Side-chain preferences of a minibinder against a DUF659 protein

The target was a DUF659 domain-containing protein from Agaricomycetes, or one domain of it: MPGSKQLSGRILNEEAEKVIEGMKPKVNNRFVTGQCDGWKNIVKSSIITSTINVEHIPYLLNTCNISDKPKMAKNLLEIVLGEIKYATEVLKVKIVAWCTDVGGDSAKMRWLLVQKFPHLIVVDCWAHQVNLISKY

The starting design was an 89-residue minibinder: MKYTAEEIKAKLPYRPPPNRVYIVRDERGNVVAGVAVFDDPEGVSVVLIVTRIGDRVRYDPFATDPRRVSTPEKIAEVVRKHIEYEASR

Structure prediction before any mutation:
């Protein structure tokens, strides 16, 4: 059994692997939506969290610190492509939509994502539906 | 509680654009949700629900059987179940 702070990173990796293995039978061959959101933690690091949704159940894919990288379209796209690749190849899910609101150059990133996956539904801001609700 | 869905024409800048857009009202006429539906002719419908209950706005994207979202009545039912799920947390 691991026991020290040095093993905390390994324990975290082992715990992540257990979560992923438990997730696989629940999501395998399902149609899913994916999303990533940007936020800042208590020490003001810029964090991107990604999830997939099977029906109404979210499953965490990844959390990554991007504080040392510009939020340029190509950097954001690389992150999203990596999450899509992992979900498709490892989790064997069928992604039909990707929802991103991570700030930065998201509009350009969305355009590039649609060019790569022409049939993928790409949503980068749900404020449009909030504005719709407000008008009625 | 009973909800009523009404299909509307709205330009939402999603790509591709949604096939159908609805507003959903409660019994008092208050708008509680906006719903965008994307139909895949070979598989599933993707549904983007934004609800507003009080000051809380929630966003729920999901994929489901097209038959569950094929009519305004079924859209209202999906919204009702979503609101009840969120209230039970």
């Amino acid at each position: 059994m691991p026991g020290s702070k040095q093993l905390s990173g390994r324990i975290l990796n082992e715990e992540a692997e257990k979560v992923i293995e438990g997730m696989k039978p629940k999501v395998n061959n399902r149609f899913v939506t994916g999303q990533c959101d940007g936020w800042k933690n208590i020490v003001k690091s810029s964090i991107i969290t990604s999830t997939i949704n099977v029906e109404h159940i979210p499953y965490l894919l990844n959390t990554c610190n991007i504080s040392d990288k510009p939020k340029m379209a190509k950097n954001l796209l690389e992150i999203v492509l990596g999450e899509i690749k992992y979900a498709t190849e490892v989790l064997k899910v069928k992604i039909v939509a990707w929802c991103t609101d991570v700030g930065g150059d998201s509009a350009k990133m969305r355009w590039l994502l649609v060019q790569k996956f022409p049939h993928l539904i790409v949503v980068d801001c749900w404020a449009h539906q909030v504005n719709l609700i407000s008008k009625y | 509680m009973k909800y009523t869905a009404e299909e509307i024409k709205a330009k939402l800048p999603y790509r591709p654009p949604p096939n159908r857009v609805y507003i959903v009202r409660d019994e008092r006429g208050n708008v509680v949700a906006g719903v965008a539906v994307f139909d895949d002719p070979e598989g599933v419908s993707v549904v983007l629900i934004v609800t507003r209950i009080g000051d809380r706005v929630r966003y729920d994207p999901f994929a489901t059987d097209p038959r569950r979202v094929s009519t305004p009545e079924k859209i209202a039912e999906v919204v009702r179940k979503h609101i009840e799920y969120e209230a039970s947390r």

The site combined hydrophobic target residues, including F31, I121, V123, W126, L132, I133 and Y136, with polar ones such as T33, E55, H56 and Q129. The binder met them mainly through its fourth and fifth strands and an early loop. Every structure, and every gain, loss or lack of effect below, was estimated by computation rather than measured. Each variant was made from the best design so far, called the baseline, and compared with it.

The first mutation, L48V, shortened a fourth-strand leucine that touched target V123 and made a backbone hydrogen bond to target Q129. Predicted binding was essentially unchanged. Valine kept that bond and leaned on Q129 instead of V123, suggesting that leucine's reach was dispensable.

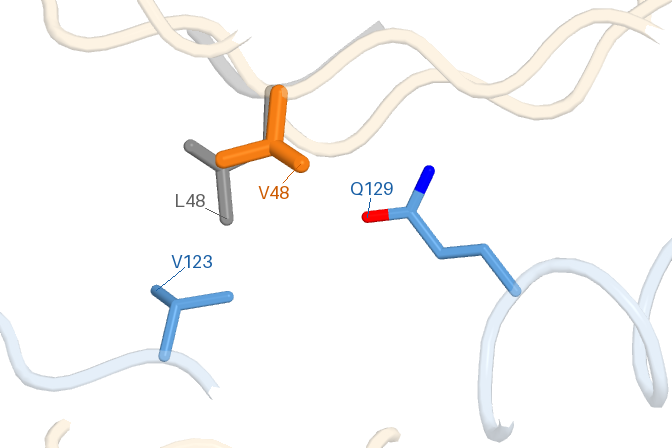
L48V near target V123 and Q129, with the old side chain gray, the new one orange and target residues blue. Only one of the repeated predictions is pictured each time, with dashes for its possible hydrogen bonds; the text goes by what most predictions agree on, which may be fewer bonds.

R25E reversed a second-strand charge that grazed target Y136, while Y59W enlarged a fifth-strand ring resting on target W126. The pair was predicted to impair binding. No reliable complex emerged, so contacts could not explain the loss.

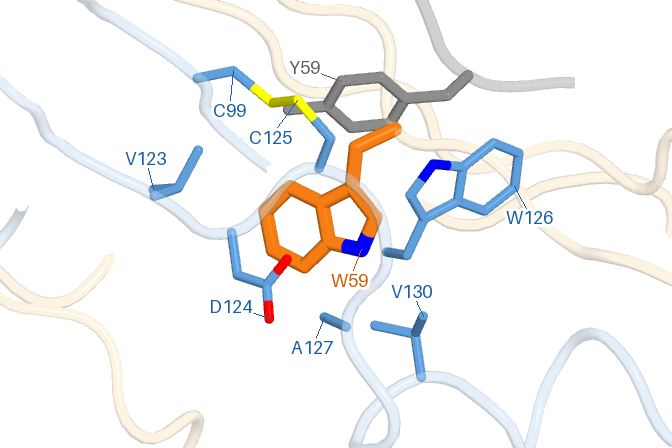
Y59W with target C99, V123 to A127, and V130.

R15N replaced a loop arginine that touched target V114 and paired its backbone with target V122. It made little predicted difference. Asparagine lost the V114 contact but retained the backbone bond, probably the more useful interaction.

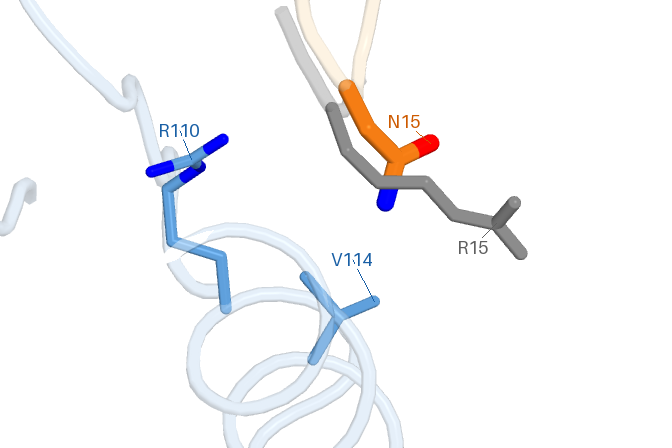
R15N with target R110 and V114.

On the fifth strand, D60Y removed an aspartate hydrogen-bonded to target H56. Predicted binding held level. Tyrosine found no lasting partner, so the bond apparently contributed little.

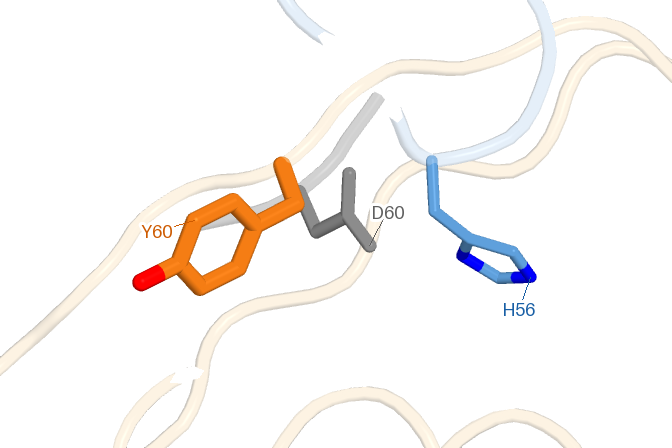
D60Y with target H56.

Y59W was then tried alone, again replacing the tyrosine against target W126. This variant roughly matched the baseline. Tryptophan kept that contact and reached target C99 without evident benefit. The earlier loss therefore probably involved R25E, alone or in combination.

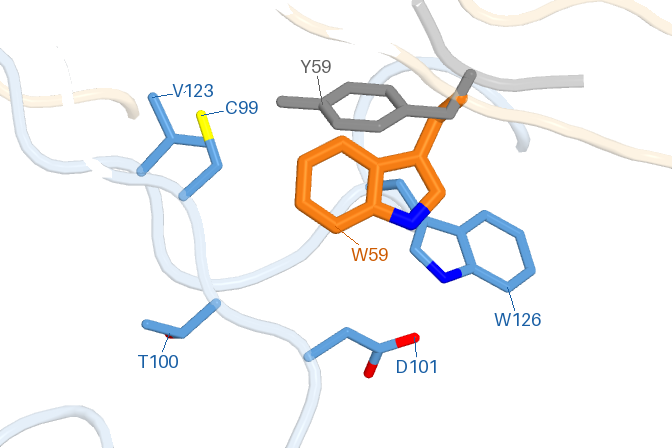
Y59W with target C99, T100, D101, V123 and W126.

D60S and A63E altered the fifth-strand residues that met target H56 and F31, respectively. The result was a poorer predicted binder, with no dependable placement on the target. Since position 60 had tolerated tyrosine, a charge beside hydrophobic F31 was the likelier cause, though A63E was never isolated.

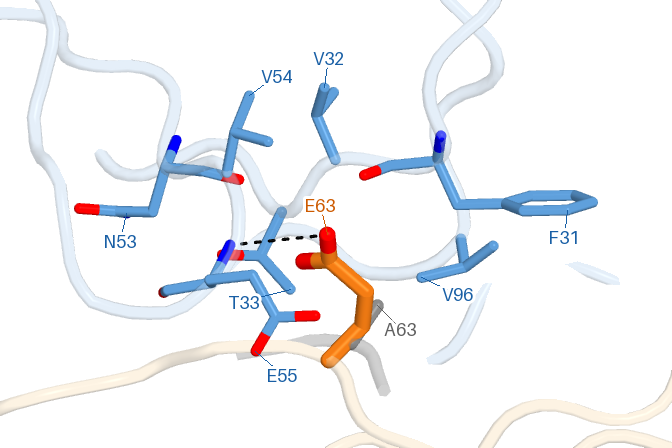
A63E with target residues including F31, V32, T33 and E55.

V50F enlarged a fourth-strand valine against target Q129 and V130, and F62L trimmed a fifth-strand ring against target E55 and H56. Together they were predicted to improve binding, and both entered the baseline. The binder shifted: F50 met target L132 and I133, while L62 kept the old partners. Binder I53 and R56 reached target W126, and binder V57 paired its backbone with target A127, although the early loop lost contacts. This reseating plausibly explained the gain, but neither mutation could be credited alone.

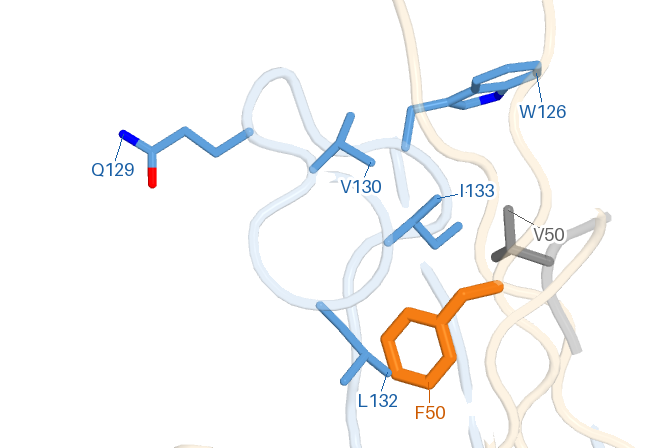
V50F with target W126, Q129, V130, L132 and I133.

R52S shortened a fourth-strand arginine that now only brushed target V130, I133 and S134. The mutation was predicted to impair binding. Serine made no persistent contact, and binder P61 lost target A97. These small changes did not clearly account for the result.

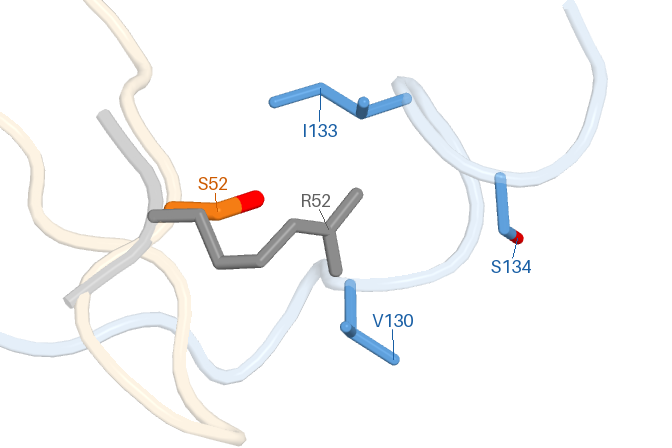
R52S with target V130, I133 and S134.

F50Q exchanged the ring against target L132 and I133 for an amide. Predicted binding stayed much the same, and F50 remained. Glutamine touched L132 and hydrogen-bonded to its backbone, perhaps compensating for lost hydrophobic contact.

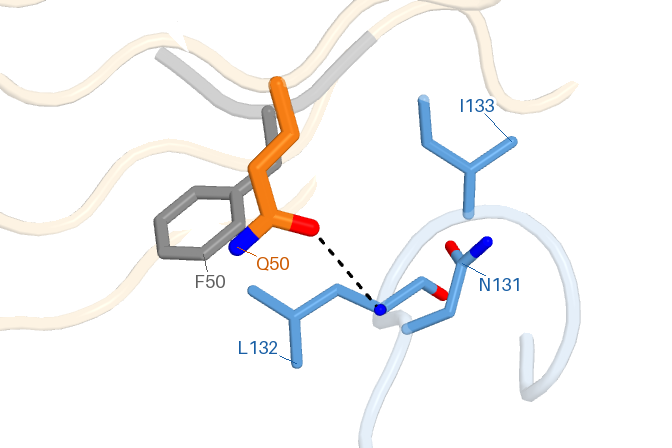
F50Q with target N131, L132 and I133.

L62S put a small polar residue where leucine lay against target E55 and H56. This gave a poorer predicted binder. Serine hydrogen-bonded to H56 but lost E55, and the backbone bond between binder V57 and target A127 disappeared. Nonpolar bulk, as in leucine or phenylalanine, seemed to suit this position better.

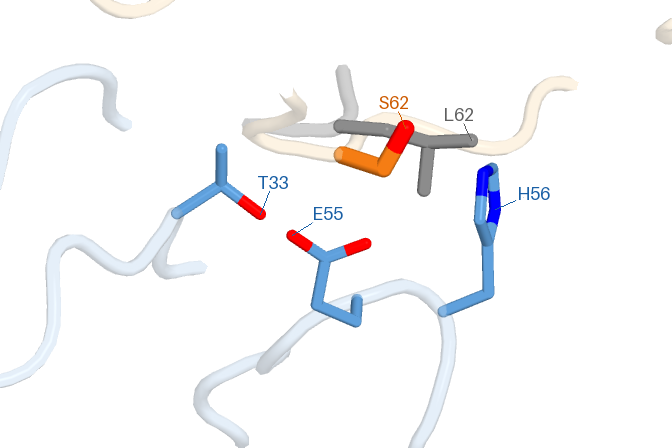
L62S with target T33, E55 and H56.

I23V trimmed a second-strand contact with target Y136, while R58Y replaced a fifth-strand arginine lying along target W126. The combination was predicted to impair binding severely. Without a trustworthy model of the complex, the cause remained unresolved.

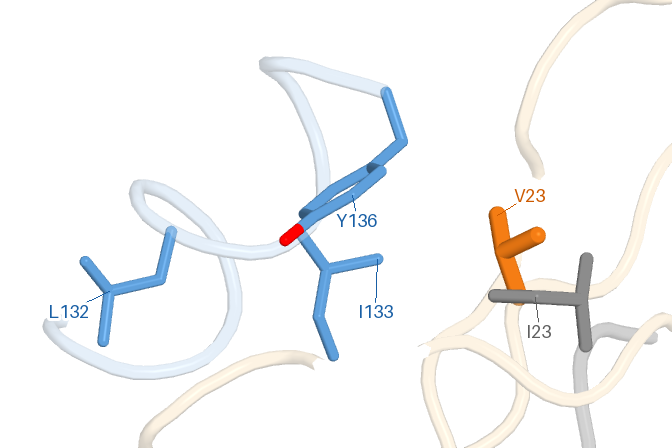
I23V with target L132, I133 and Y136.

T64Y placed a ring on the fifth strand, where threonine had scarcely reached target E55. It produced a far better predicted binder and became the baseline. Tyrosine lay against E55, while binder L62, K81 and Y85 gained contacts with target N53, H56 and I57, respectively. The broad ring probably covered the glutamate's carbon chain and helped seat the binder's helix, which carried K81 and Y85.

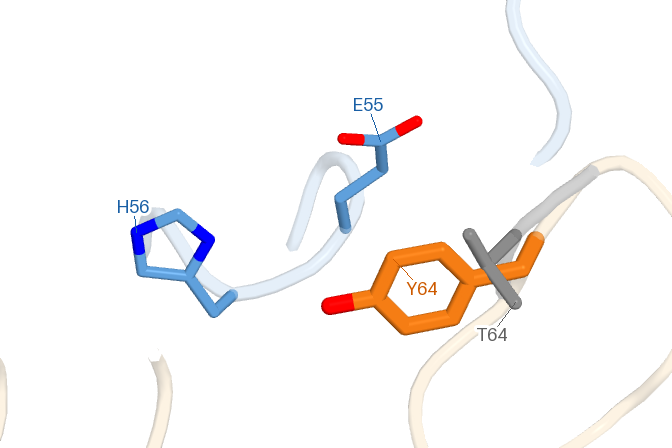
T64Y with target E55 and H56.

V57P replaced the fifth-strand valine that backbone-bonded to target A127 and touched target I133. With it, Y85T removed a helix ring resting on target H56, I57 and P58. This variant was a much poorer predicted binder. Proline held no stable contact, and threonine only grazed H56. Proline lacks the backbone NH used in strand pairing, but either mutation could have done the damage.

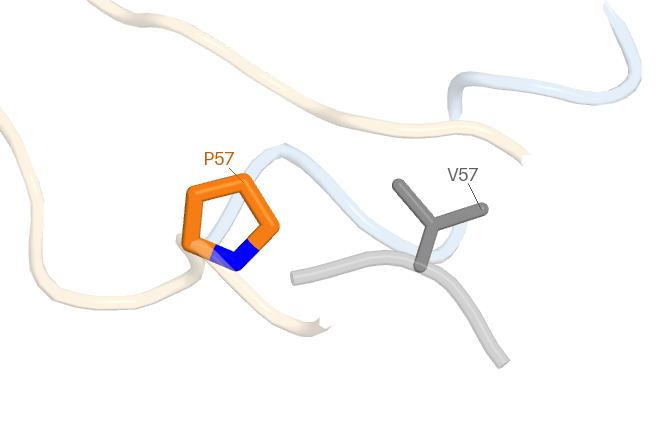
V57P, with the old binder laid onto the new pose and no target residue close enough to draw.

I23P changed the isoleucine then touching target L132 and Y136. The predicted effect was neutral. The binder shifted and proline made no lasting contact, suggesting that this side chain was dispensable. That cast suspicion on R58Y in the earlier pair.

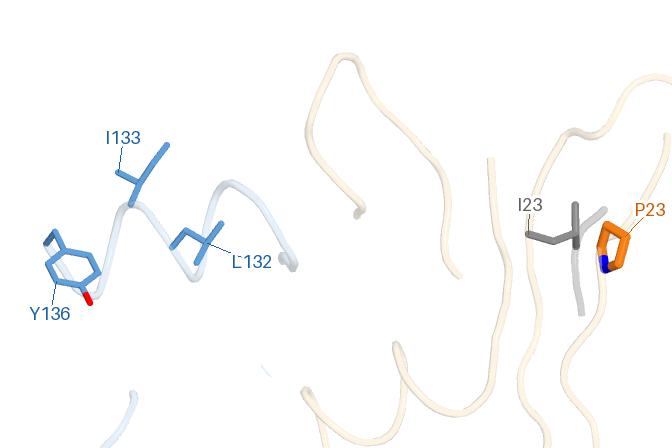
I23P with target L132, I133 and Y136.

P61V replaced a fifth-strand proline nestled among target T33, A97, C99 and V123, with a backbone hydrogen bond to T33. It was predicted to impair binding greatly. Valine kept the bond but lost A97 and V123, and binder I53 and R56 left target W126. Proline's compact, rigid ring probably both fitted this patch and positioned the strand.

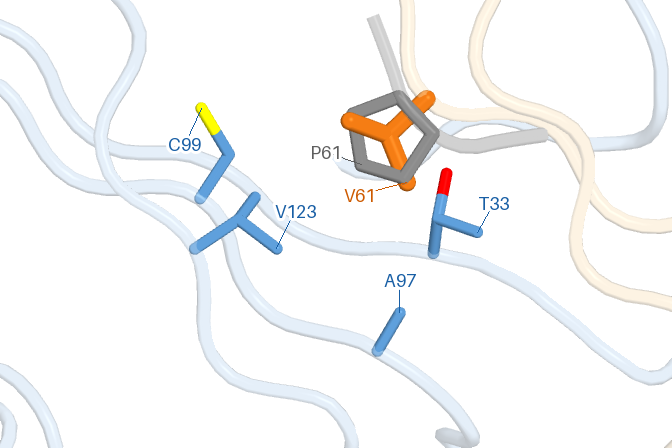
P61V with target T33, A97, C99 and V123.

A10M lengthened a loop alanine that skimmed target L132, and V57W enlarged the valine against target A127 and I133. A far poorer predicted binder resulted. Methionine reached target L132, I133 and Y136, while tryptophan moved to target V130 and S134 without the A127 backbone bond. Both variants at position 57 lost that bond, implicating disrupted pairing, although each carried another mutation.

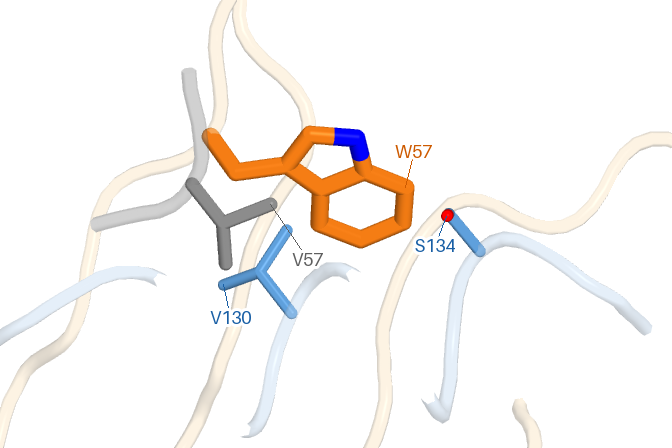
V57W with target V130 and S134, the old binder laid onto the new pose.

Y14E introduced a charge where a loop tyrosine touched target V123. Predicted binding hardly moved. Glutamate had no consistent partner, again suggesting that side chains in this loop mattered little.

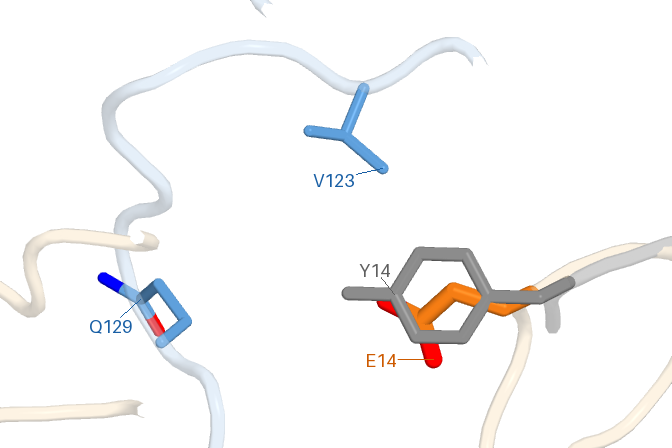
Y14E with target V123 and Q129.

Y59V shrank the tyrosine that now touched target C125, W126 and A127 and backbone-bonded to C125. It was predicted to improve binding and was kept. Valine gave up W126 but retained the rest, while binder F50 gained target A127 and V130. Since tryptophan had added nothing on an earlier baseline, a small, strand-favoring residue may have allowed a closer fit than either ring.

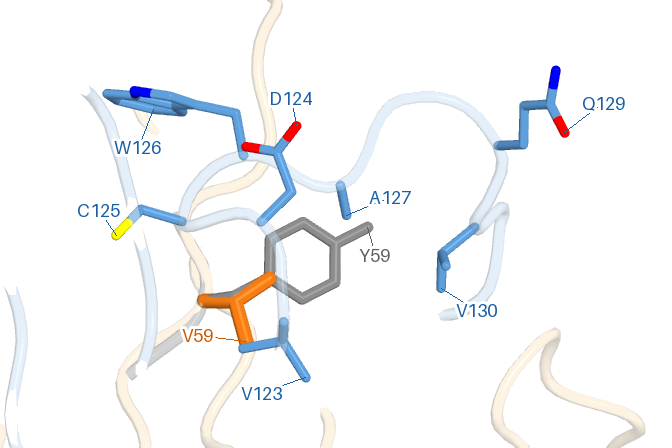
Y59V with target V123 to A127, Q129 and V130.

The best design carried V50F, Y59V, F62L and T64Y and was a far better predicted binder than the start: MKYTAEEIKAKLPYRPPPNRVYIVRDERGNVVAGVAVFDDPEGVSVVLIFTRIGDRVRVDPLAYDPRRVSTPEKIAEVVRKHIEYEASR

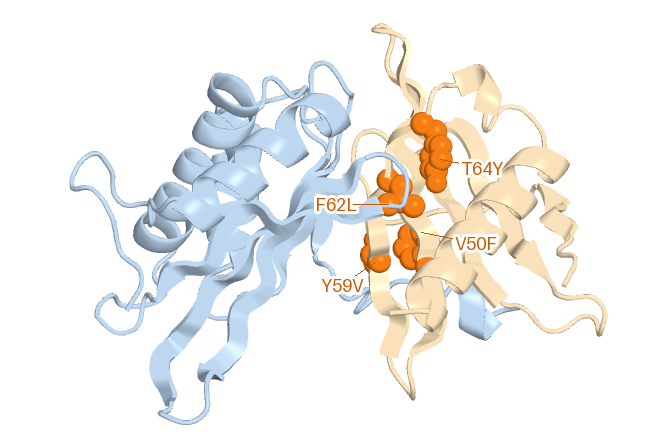
The final complex, with the target pale blue, the binder pale orange and side chains differing from the start as orange spheres.

Overall, the predictions favored an interface carried by the binder's fifth strand. They favored valines at 57 and 59, backbone-paired with target A127 and C125, and proline at 61 against target T33 and C99. Around target E55 and H56 they preferred leucine at 62 and tyrosine at 64. Binder position 50 accepted phenylalanine or glutamine, and arginine was preferred to serine at 52. Binder R58 and Y85 seemed worth keeping, on the evidence of paired mutations only.

The predictions argued against serine at binder position 62 and valine at 61 and, less certainly, against proline or a bulky ring at 57 and glutamate at 25 or 63. Extra contacts elsewhere did not rescue variants that lost the backbone pairing with target A127.